The starting design was a 112-residue nanobody (VHH) modelled against 3-dehydroquinate dehydratase from Candidatus Tremblaya phenacola. It sat with CDR3 along one of the target's strands, while CDR2 and part of the framework covered the neighbouring helix.

Target sequence: MRILLLNGININMLGIREADKYGLIDITSIIADITELCFPFGLELGFFQSNSEYMLTDYVHQTYNYIDILIINPAGHTHTSISIRDSILAVNMSFIEIHLSNITARESFRHKSYFSDISTNILIGLGVKTYYLAIKAIYSPFII

Starting design: EVQLVESGGGLVQAGGSLRLSCVASGITIDDNAMAWYRQPPGNERDWVATIYGDATKLADSVKGRFTVSRDNAKNTLYLQMNSLEPEDTATYYCWDDYNFIWGQGTLVTVSS

The two are predicted to dock like this:
Amino acid sequence: MRILLLNGININMLGIREADKYGLIDITSIIADITELCFPFGLELGFFQSNSEYMLTDYVHQTYNYIDILIINPAGHTHTSISIRDSILAVNMSFIEIHLSNITARESFRHKSYFSDISTNILIGLGVKTYYLAIKAIYSPFII
Amino acid sequence: EVQLVESGGGLVQAGGSLRLSCVASGITIDDNAMAWYRQPPGNERDWVATIYGDATKLADSVKGRFTVSRDNAKNTLYLQMNSLEPEDTATYYCWDDYNFIWGQGTLVTVSS
């Protein structure tokens, strides 16, 4: 089973900025930890991050035919990107939307998501653990 | 054709060193997230190392002994394995997280 972990703007800066919100774990450590979590259950992890809206859009178009499950952390693109939203709709992909911070407790312009009305599930506000919980939610109802 | 081809495996005495190569063709590896895995005889694959851009992370079992690197000019991912132990005996695979591609594997045998 192939899982794509798709990450939007500034996610490459985890571990450098806003350590009080996200901790000091960098994105490479997150990829490694999720890889280790996925492999015993026959889950193949794909990963892509870009600050570029069109690169994220094009990547969805390139990969939808052979990805079984999409997890998206759109980051700042959450509040702006019709392009990424429409790319997912065009290929009829189901997805889990995640946010590492509690965006509902932040600035008012962060309360709108262009993804939440079309996502299967949303997980918010558990820091880097949000990535791990999204993976566990996919393969076991007993993670609770 | 898009493929990853590992090489550099072989028989080595405990305490020895090997350098594995994973050469990509039909794609560029650029800054992709990529990984090394290994499959010991009769066991499941285990994660060994991850690289993303210039940053690397290694499994605790190989930390301090193995190093992962890449050379974008040669479109090649490397695994430098030092202080090899019999427990390191496995088929080693490379994986490209961006392209969802496995290599064919290269066998490493560490004799006591």
């Amino acid at each position: 089973m192939r899982i794509l972990l798709l990450n939007g703007i500034n996610i490459n800066m985890l571990g450098i900025r806003e350590a009080d919100k996200y901790g000091l774990i960098d994105i490479t450590s997150i990829i490694a930890d999720i890889t280790e979590l996925c492999f015993p259950f026959g889950l193949e992890l794909g990963f892509f991050q870009s600050n570029s809206e069109y690169m994220l859009t094009d990547y969805v178009h390139q990969t939808y035919n052979y990805i079984d499950i999409l997890i998206i952390n759109p980051a700042g693109h959450t509040h702006t990107s019709i392009s990424i939203r429409d790319s997912i709709l065009a290929v009829n992909m189901s997805f889990i939307e995640i946010h590492l911070s509690n965006i509902t407790a932040r600035e008012s312009f962060r309360h709108k998501s262009y993804f939440s009305d079309i996502s299967t599930n949303i997980l918010i506000g558990l820091g880097v653990k949000t990535y791990y919980l999204a993976i566990k939610a996919i393969y076991s109802p007993f993670i609770i | 054709e898009v493929q990853l081809v590992e090489s550099g495996g072989g028989l080595v005495q405990a305490g020895g060193s090997l350098r594995l190569s994973c050469v990509a063709s039909g794609i560029t590896i650029d800054d992709n997230a990529m990984a090394w895995y290994r499959q010991p005889p009769g066991n499941e694959r285990d994660w060994v190392a991850t690289i993303y851009g210039d940053a690397t992370k290694l499994a605790d079992s190989v930390k301090g002994r193995f190093t992962v690197s890449r050379d974008n000019a040669k479109n090649t991912l490397y695994l430098q394995m030092n202080s090899l132990e019999p427990e390191d005996t496995a088929t080693y695979y490379c994986w490209d997280d961006y392209n969802f591609i496995w290599g064919q594997g290269t066998l490493v045998t560490v004799s006591s």

Residues are numbered sequentially along each chain, not by an antibody scheme, and all mutations are in the binder. Nothing was measured in the lab: the structures were predicted, and each effect was judged from the computed interface.

The binder's Trp95 and Asp97 hydrogen-bonded to the strand's backbone at Leu45 and Phe47, with Tyr98 reaching the target's Phe48 and Tyr59, and Phe100 lying near its Leu4 and Ile67. Framework residues Tyr37, Arg45 and Trp47 covered the target helix from Ala32 to Phe39. Each mutant was compared with the working design, the best one up to that point.

N99L was predicted to be severely damaging. Asn99, in CDR3, only grazed the target's Tyr66, yet with leucine the complex could no longer be placed reliably. So slight a contact does not explain the loss.

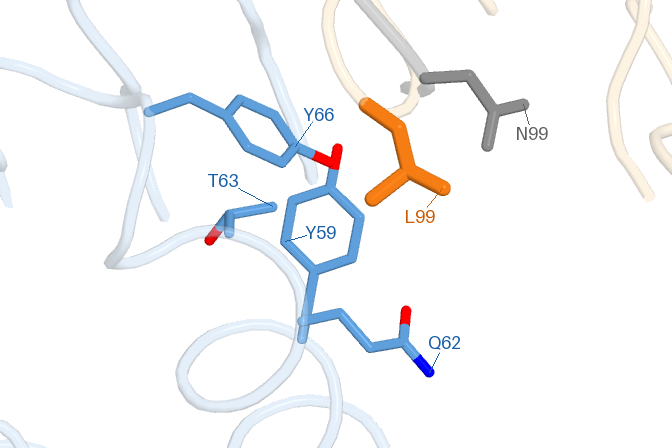
N99L near the target's Tyr59, Gln62 and Tyr66, with the old side chain gray, the new one orange and target residues blue. These views use one predicted model apiece and draw its polar contacts as dashes; the text follows the consensus of the predictions, so the two can differ.

W95Y increased predicted affinity and became the working design. Tyrosine kept this CDR3 position's hydrogen bond to the backbone of the target's Leu45, although tryptophan's contact with Glu44 went, as did some packing by the binder's Thr50 and Asp97. The smaller ring may present its donor more comfortably, but the contacts show no obvious gain.

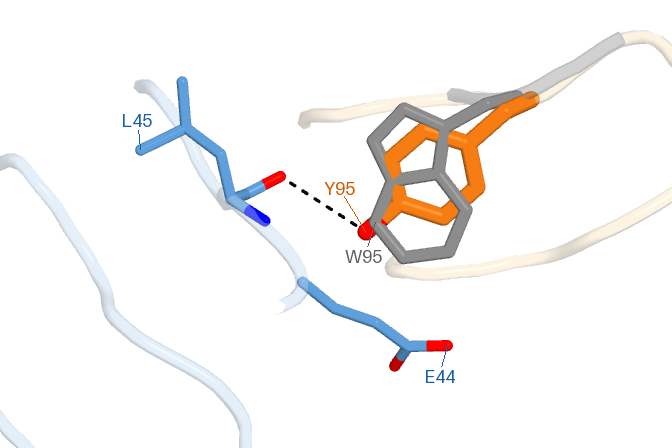
W95Y beside the target's Glu44 and Leu45.

With F100V, predicted binding was far weaker. Phe100 of CDR3 had lain against the target's Arg2, Leu4, Gly46, Tyr66 and Ile67, and the valine mutant had no dependable binding mode. A short, branched side chain probably cannot span this largely nonpolar patch.

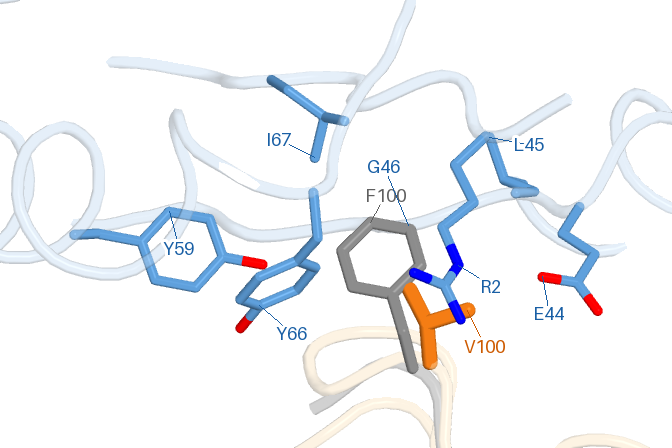
F100V laid onto the earlier design's pose, with the target's Arg2, Gly46, Tyr66 and Ile67.

Y98E sharply decreased predicted affinity. Tyr98 had rested its ring against the target's Phe48 and Tyr59, with its backbone hydrogen-bonded to Tyr59. Glutamate left the placement of the binder uncertain, perhaps because a negative charge is costly to shield from water beside these aromatic residues.

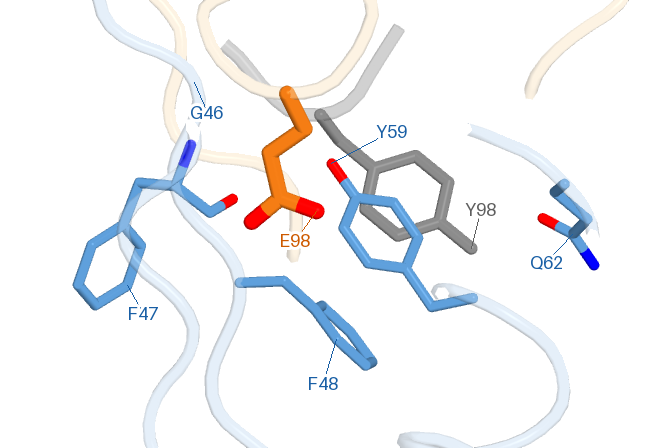
Y98E laid onto the earlier design's pose, near the target's Phe48, Tyr59 and Gln62.

A33G was predicted to be very damaging. The methyl of Ala33, in CDR1, had touched the target's Phe47, whereas glycine made no lasting contact. New contacts from the binder's Tyr52, Lys57 and Phe100 did not compensate. Besides removing a little packing, glycine may have loosened the local backbone.

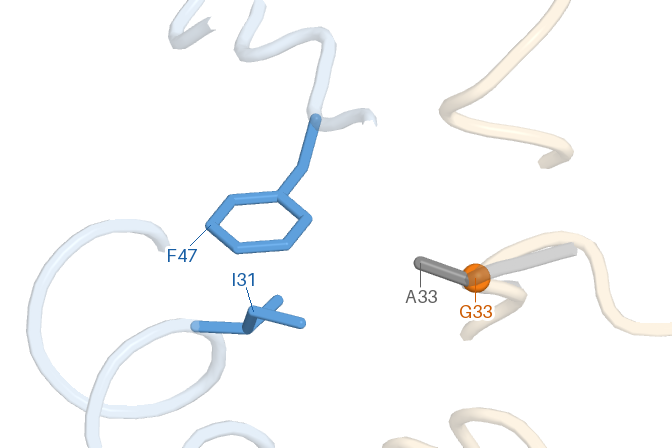
A33G beside the target's Ile31 and Phe47.

Y52W was predicted to be tolerated, with no clear gain, and was not kept. In CDR2, tryptophan retained the contacts with the target's Ile27, Ile31 and Phe47. It gave up Thr28 and the hydrogen bond to Gln49, but lay against Gln49 and Asn12. The broader ring plausibly made up for what was lost.

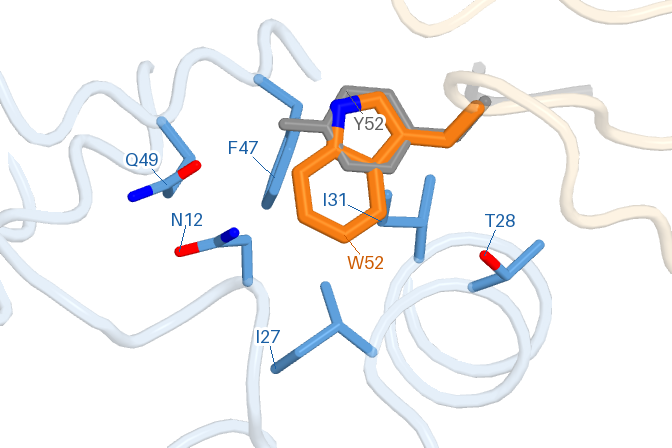
Y52W among the target's Asn12, Ile27, Ile31, Phe47 and Gln49.

G53L+K57V strengthened predicted binding, and both CDR2 mutations entered the working design. Neither glycine nor leucine at 53 held a consistent contact. Lys57 had touched only the target's Ala32, while Val57 also met Thr28 and Ser29, and the binder's Thr50 regained Ala32. A compact side chain may suit these small helix residues, although neither mutation was tested alone.

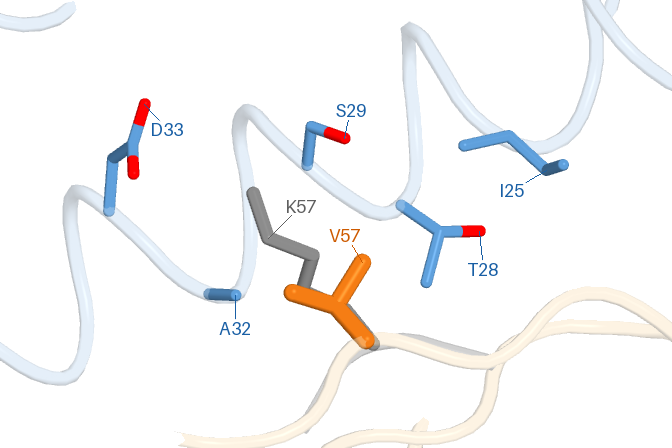
K57V beside the target's Thr28, Ser29 and Ala32.

Y95I made predicted binding much weaker, and no trustworthy complex emerged. Isoleucine's side chain cannot donate the hydrogen bond that both tyrosine and tryptophan made to the backbone of the target's Leu45. This suggests that the position needs a donor with sufficient reach, an aromatic ring, or both.

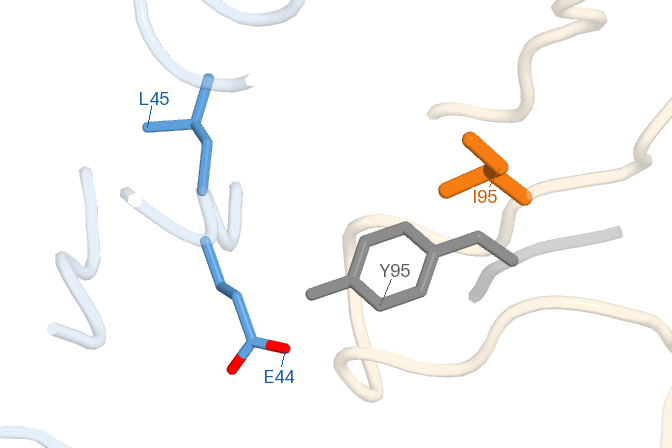
Y95I near the target's Glu44 and Leu45.

Predicted affinity fell steeply with F100I. Isoleucine kept the target's Arg2 and Gly46 and picked up Glu44, but lost Ile3, Leu4, Leu45 and Ile67. The binder's Ala33, Trp47 and Thr50 also lost contacts, despite a new hydrogen bond from Asp97 to the target's Thr35. Taken with valine, this implies that the patch calls for the length and flatness of a ring, beyond mere hydrophobicity.

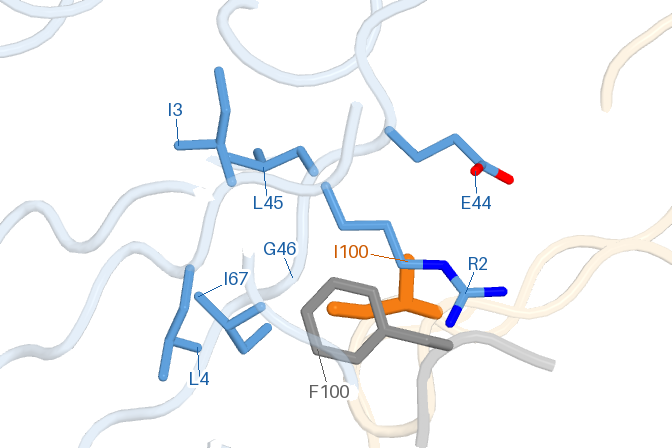
F100I among the target's Arg2, Leu4, Glu44, Gly46 and Ile67.

D97Y was predicted to be advantageous and was carried forward. Asp97 had contributed only a backbone-to-backbone hydrogen bond with the target's Phe47. Tyrosine preserved it, laid its ring against Ile31, Leu45, Gly46 and Phe47, and hydrogen-bonded to Thr35. It appeared to fill the space between helix and strand with a better-suited group than a carboxylate. The binder's Ala33 no longer touched Phe47, so that contact was apparently dispensable here.

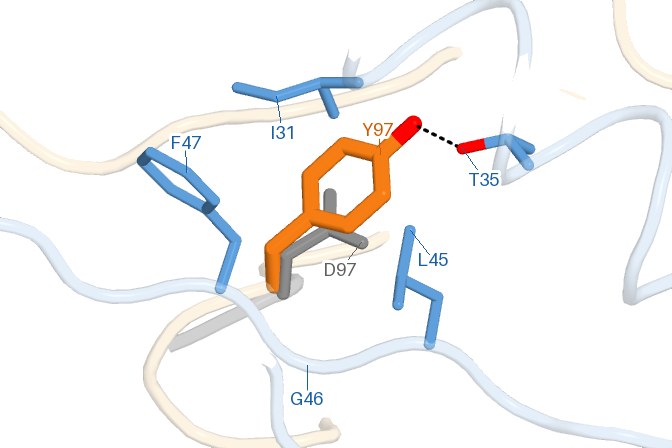
D97Y among the target's Ile31, Thr35, Leu45, Gly46 and Phe47.

V57H+Y97I caused a large decrease in predicted affinity. His57 kept the target's Ser29 and Ala32 but lost Thr28. Ile97 held the strand contacts and backbone bond, yet reached neither Ile31 nor Thr35, although the binder's Ala33 now touched Ile31. Both mutations loosened the hold on the helix, so the blame cannot be assigned to either alone.

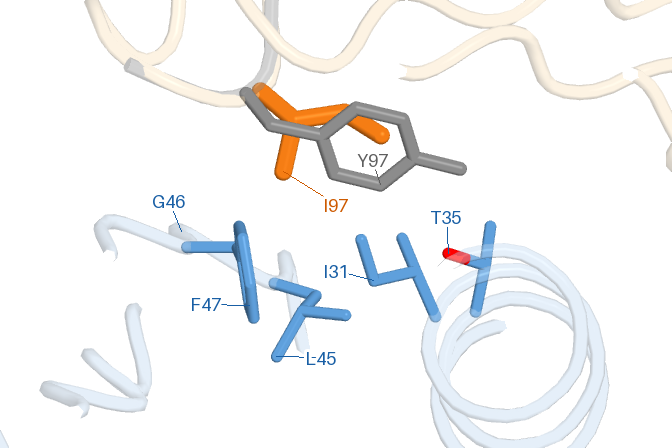
Y97I with the target's Ile31, Thr35, Leu45 and Phe47.

N99Y left predicted binding essentially unchanged and was not adopted. Like asparagine, tyrosine merely brushed the target's Tyr66. Bulk alone therefore seems an unlikely reason for leucine's effect in the starting design, which remained unexplained.

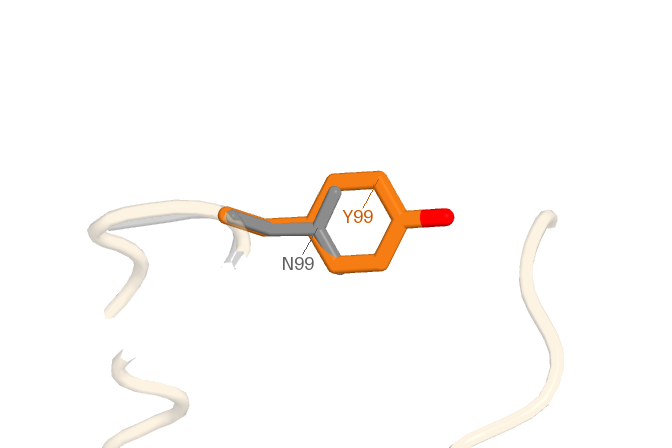
N99Y, with no target residue close enough to be drawn.

Y98P was predicted to be tolerated, and the working design kept tyrosine. Proline lost the ring's packing against the target's Phe48 and Tyr59 but retained the backbone hydrogen bond to Tyr59. Meanwhile, the binder's Tyr52 bonded to Gln49 and its Phe100 touched Glu44. The backbone at 98 seemed to matter more than the ring.

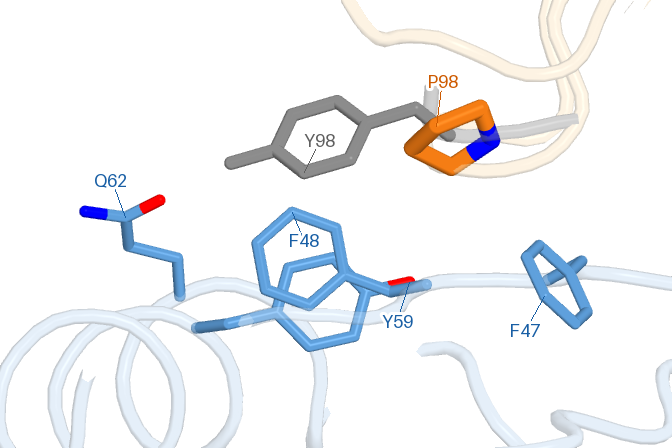
Y98P near the target's Phe48, Tyr59 and Gln62.

L53H had no clear effect on predicted affinity and was set aside. Leu53 just skimmed the target's Asn12, and histidine found no regular partner. The neighbouring Tyr52 lost its backbone hydrogen bond to the target's Thr28 at no evident cost. Position 53 appeared peripheral.

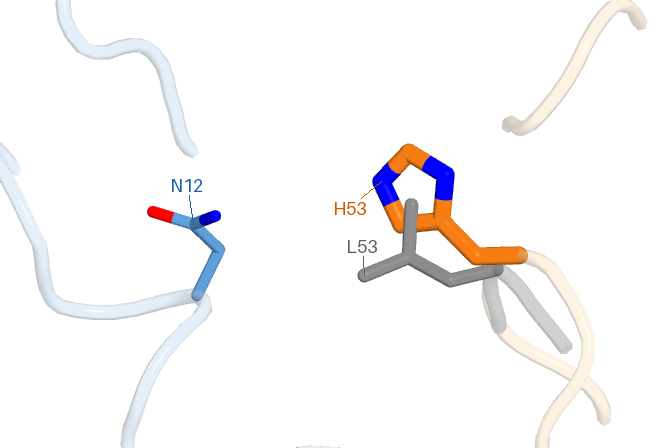
L53H near the target's Asn12.

Y98R was predicted to be neutral, so tyrosine stayed. Arginine preserved the contacts with the target's Phe48 and Tyr59 and the backbone hydrogen bond, and the binder's Tyr52 and Phe100 gained the same contacts as with proline. Since both substitutes were accepted, glutamate's negative charge looked the likelier problem, though it was tested in an earlier design.

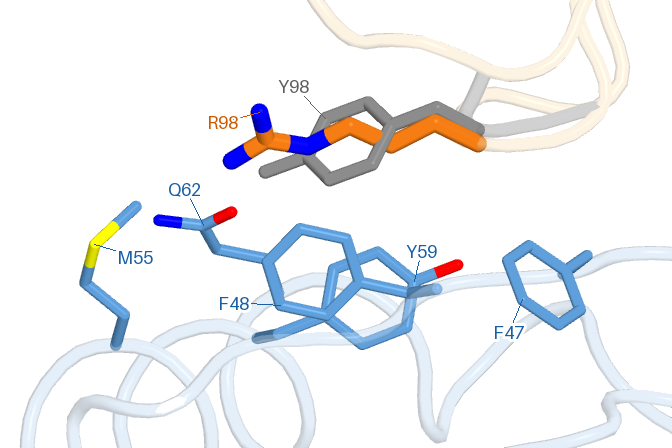
Y98R beside the target's Phe48, Tyr59 and Gln62.

With A55L, predicted binding stayed about level, and the mutation was not retained. Leucine at this CDR2 position kept the target's Thr28 and added Asp26, while the binder's Leu53 settled against Asn12. Extra nonpolar bulk probably gains little against such polar residues.

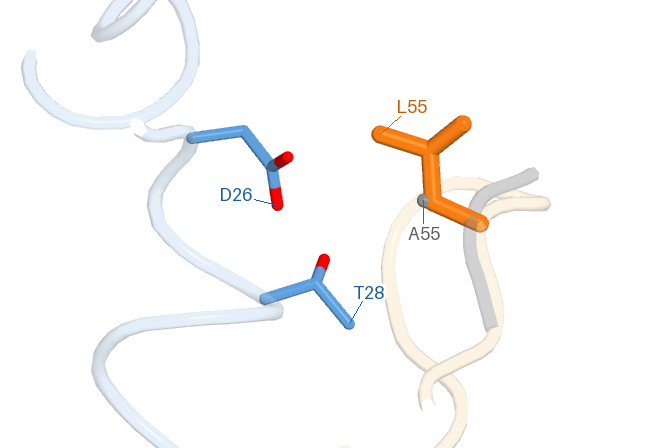
A55L beside the target's Asp26 and Thr28.

The best design overall carried G53L+K57V+W95Y+D97Y. Its predicted binding was far stronger than that of the starting design, and its interface was modelled with confidence.

Final design: EVQLVESGGGLVQAGGSLRLSCVASGITIDDNAMAWYRQPPGNERDWVATIYLDATVLADSVKGRFTVSRDNAKNTLYLQMNSLEPEDTATYYCYDYYNFIWGQGTLVTVSS

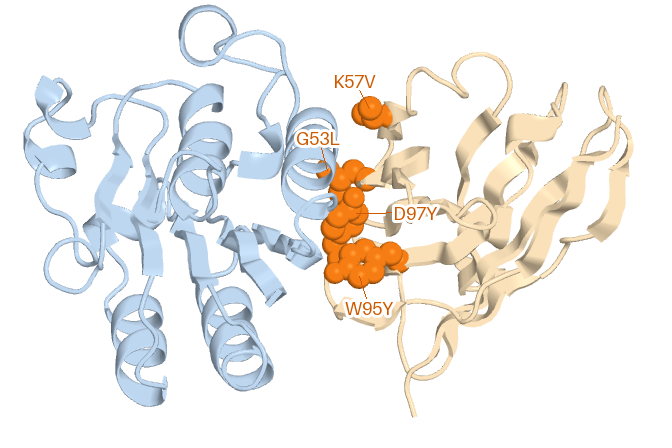
The final complex, with the target pale blue, the binder pale orange and side chains that differ from the start as orange spheres.

For this target, the predictions favored a CDR3 that hydrogen-bonded along the Leu45–Phe47 strand and carried well-placed aromatic residues. These were tyrosine at 95 to bond to the target's Leu45 backbone, tyrosine at 97 to bridge to its Ile31 and Thr35, and phenylalanine at 100 to cover the patch around its Leu4 and Ile67. On the target helix, they supported an aromatic residue at binder position 52 and, less certainly, valine at 57, alongside the untested framework contacts of Tyr37, Arg45 and Trp47. Positions 53 and 55 accepted the changes tried, and 98 accepted proline or arginine with its backbone bond intact. The predictions argued against short, branched aliphatic residues at 95 and 100, glutamate at 98, glycine at 33, leucine at 99, and histidine at 57 combined with isoleucine at 97.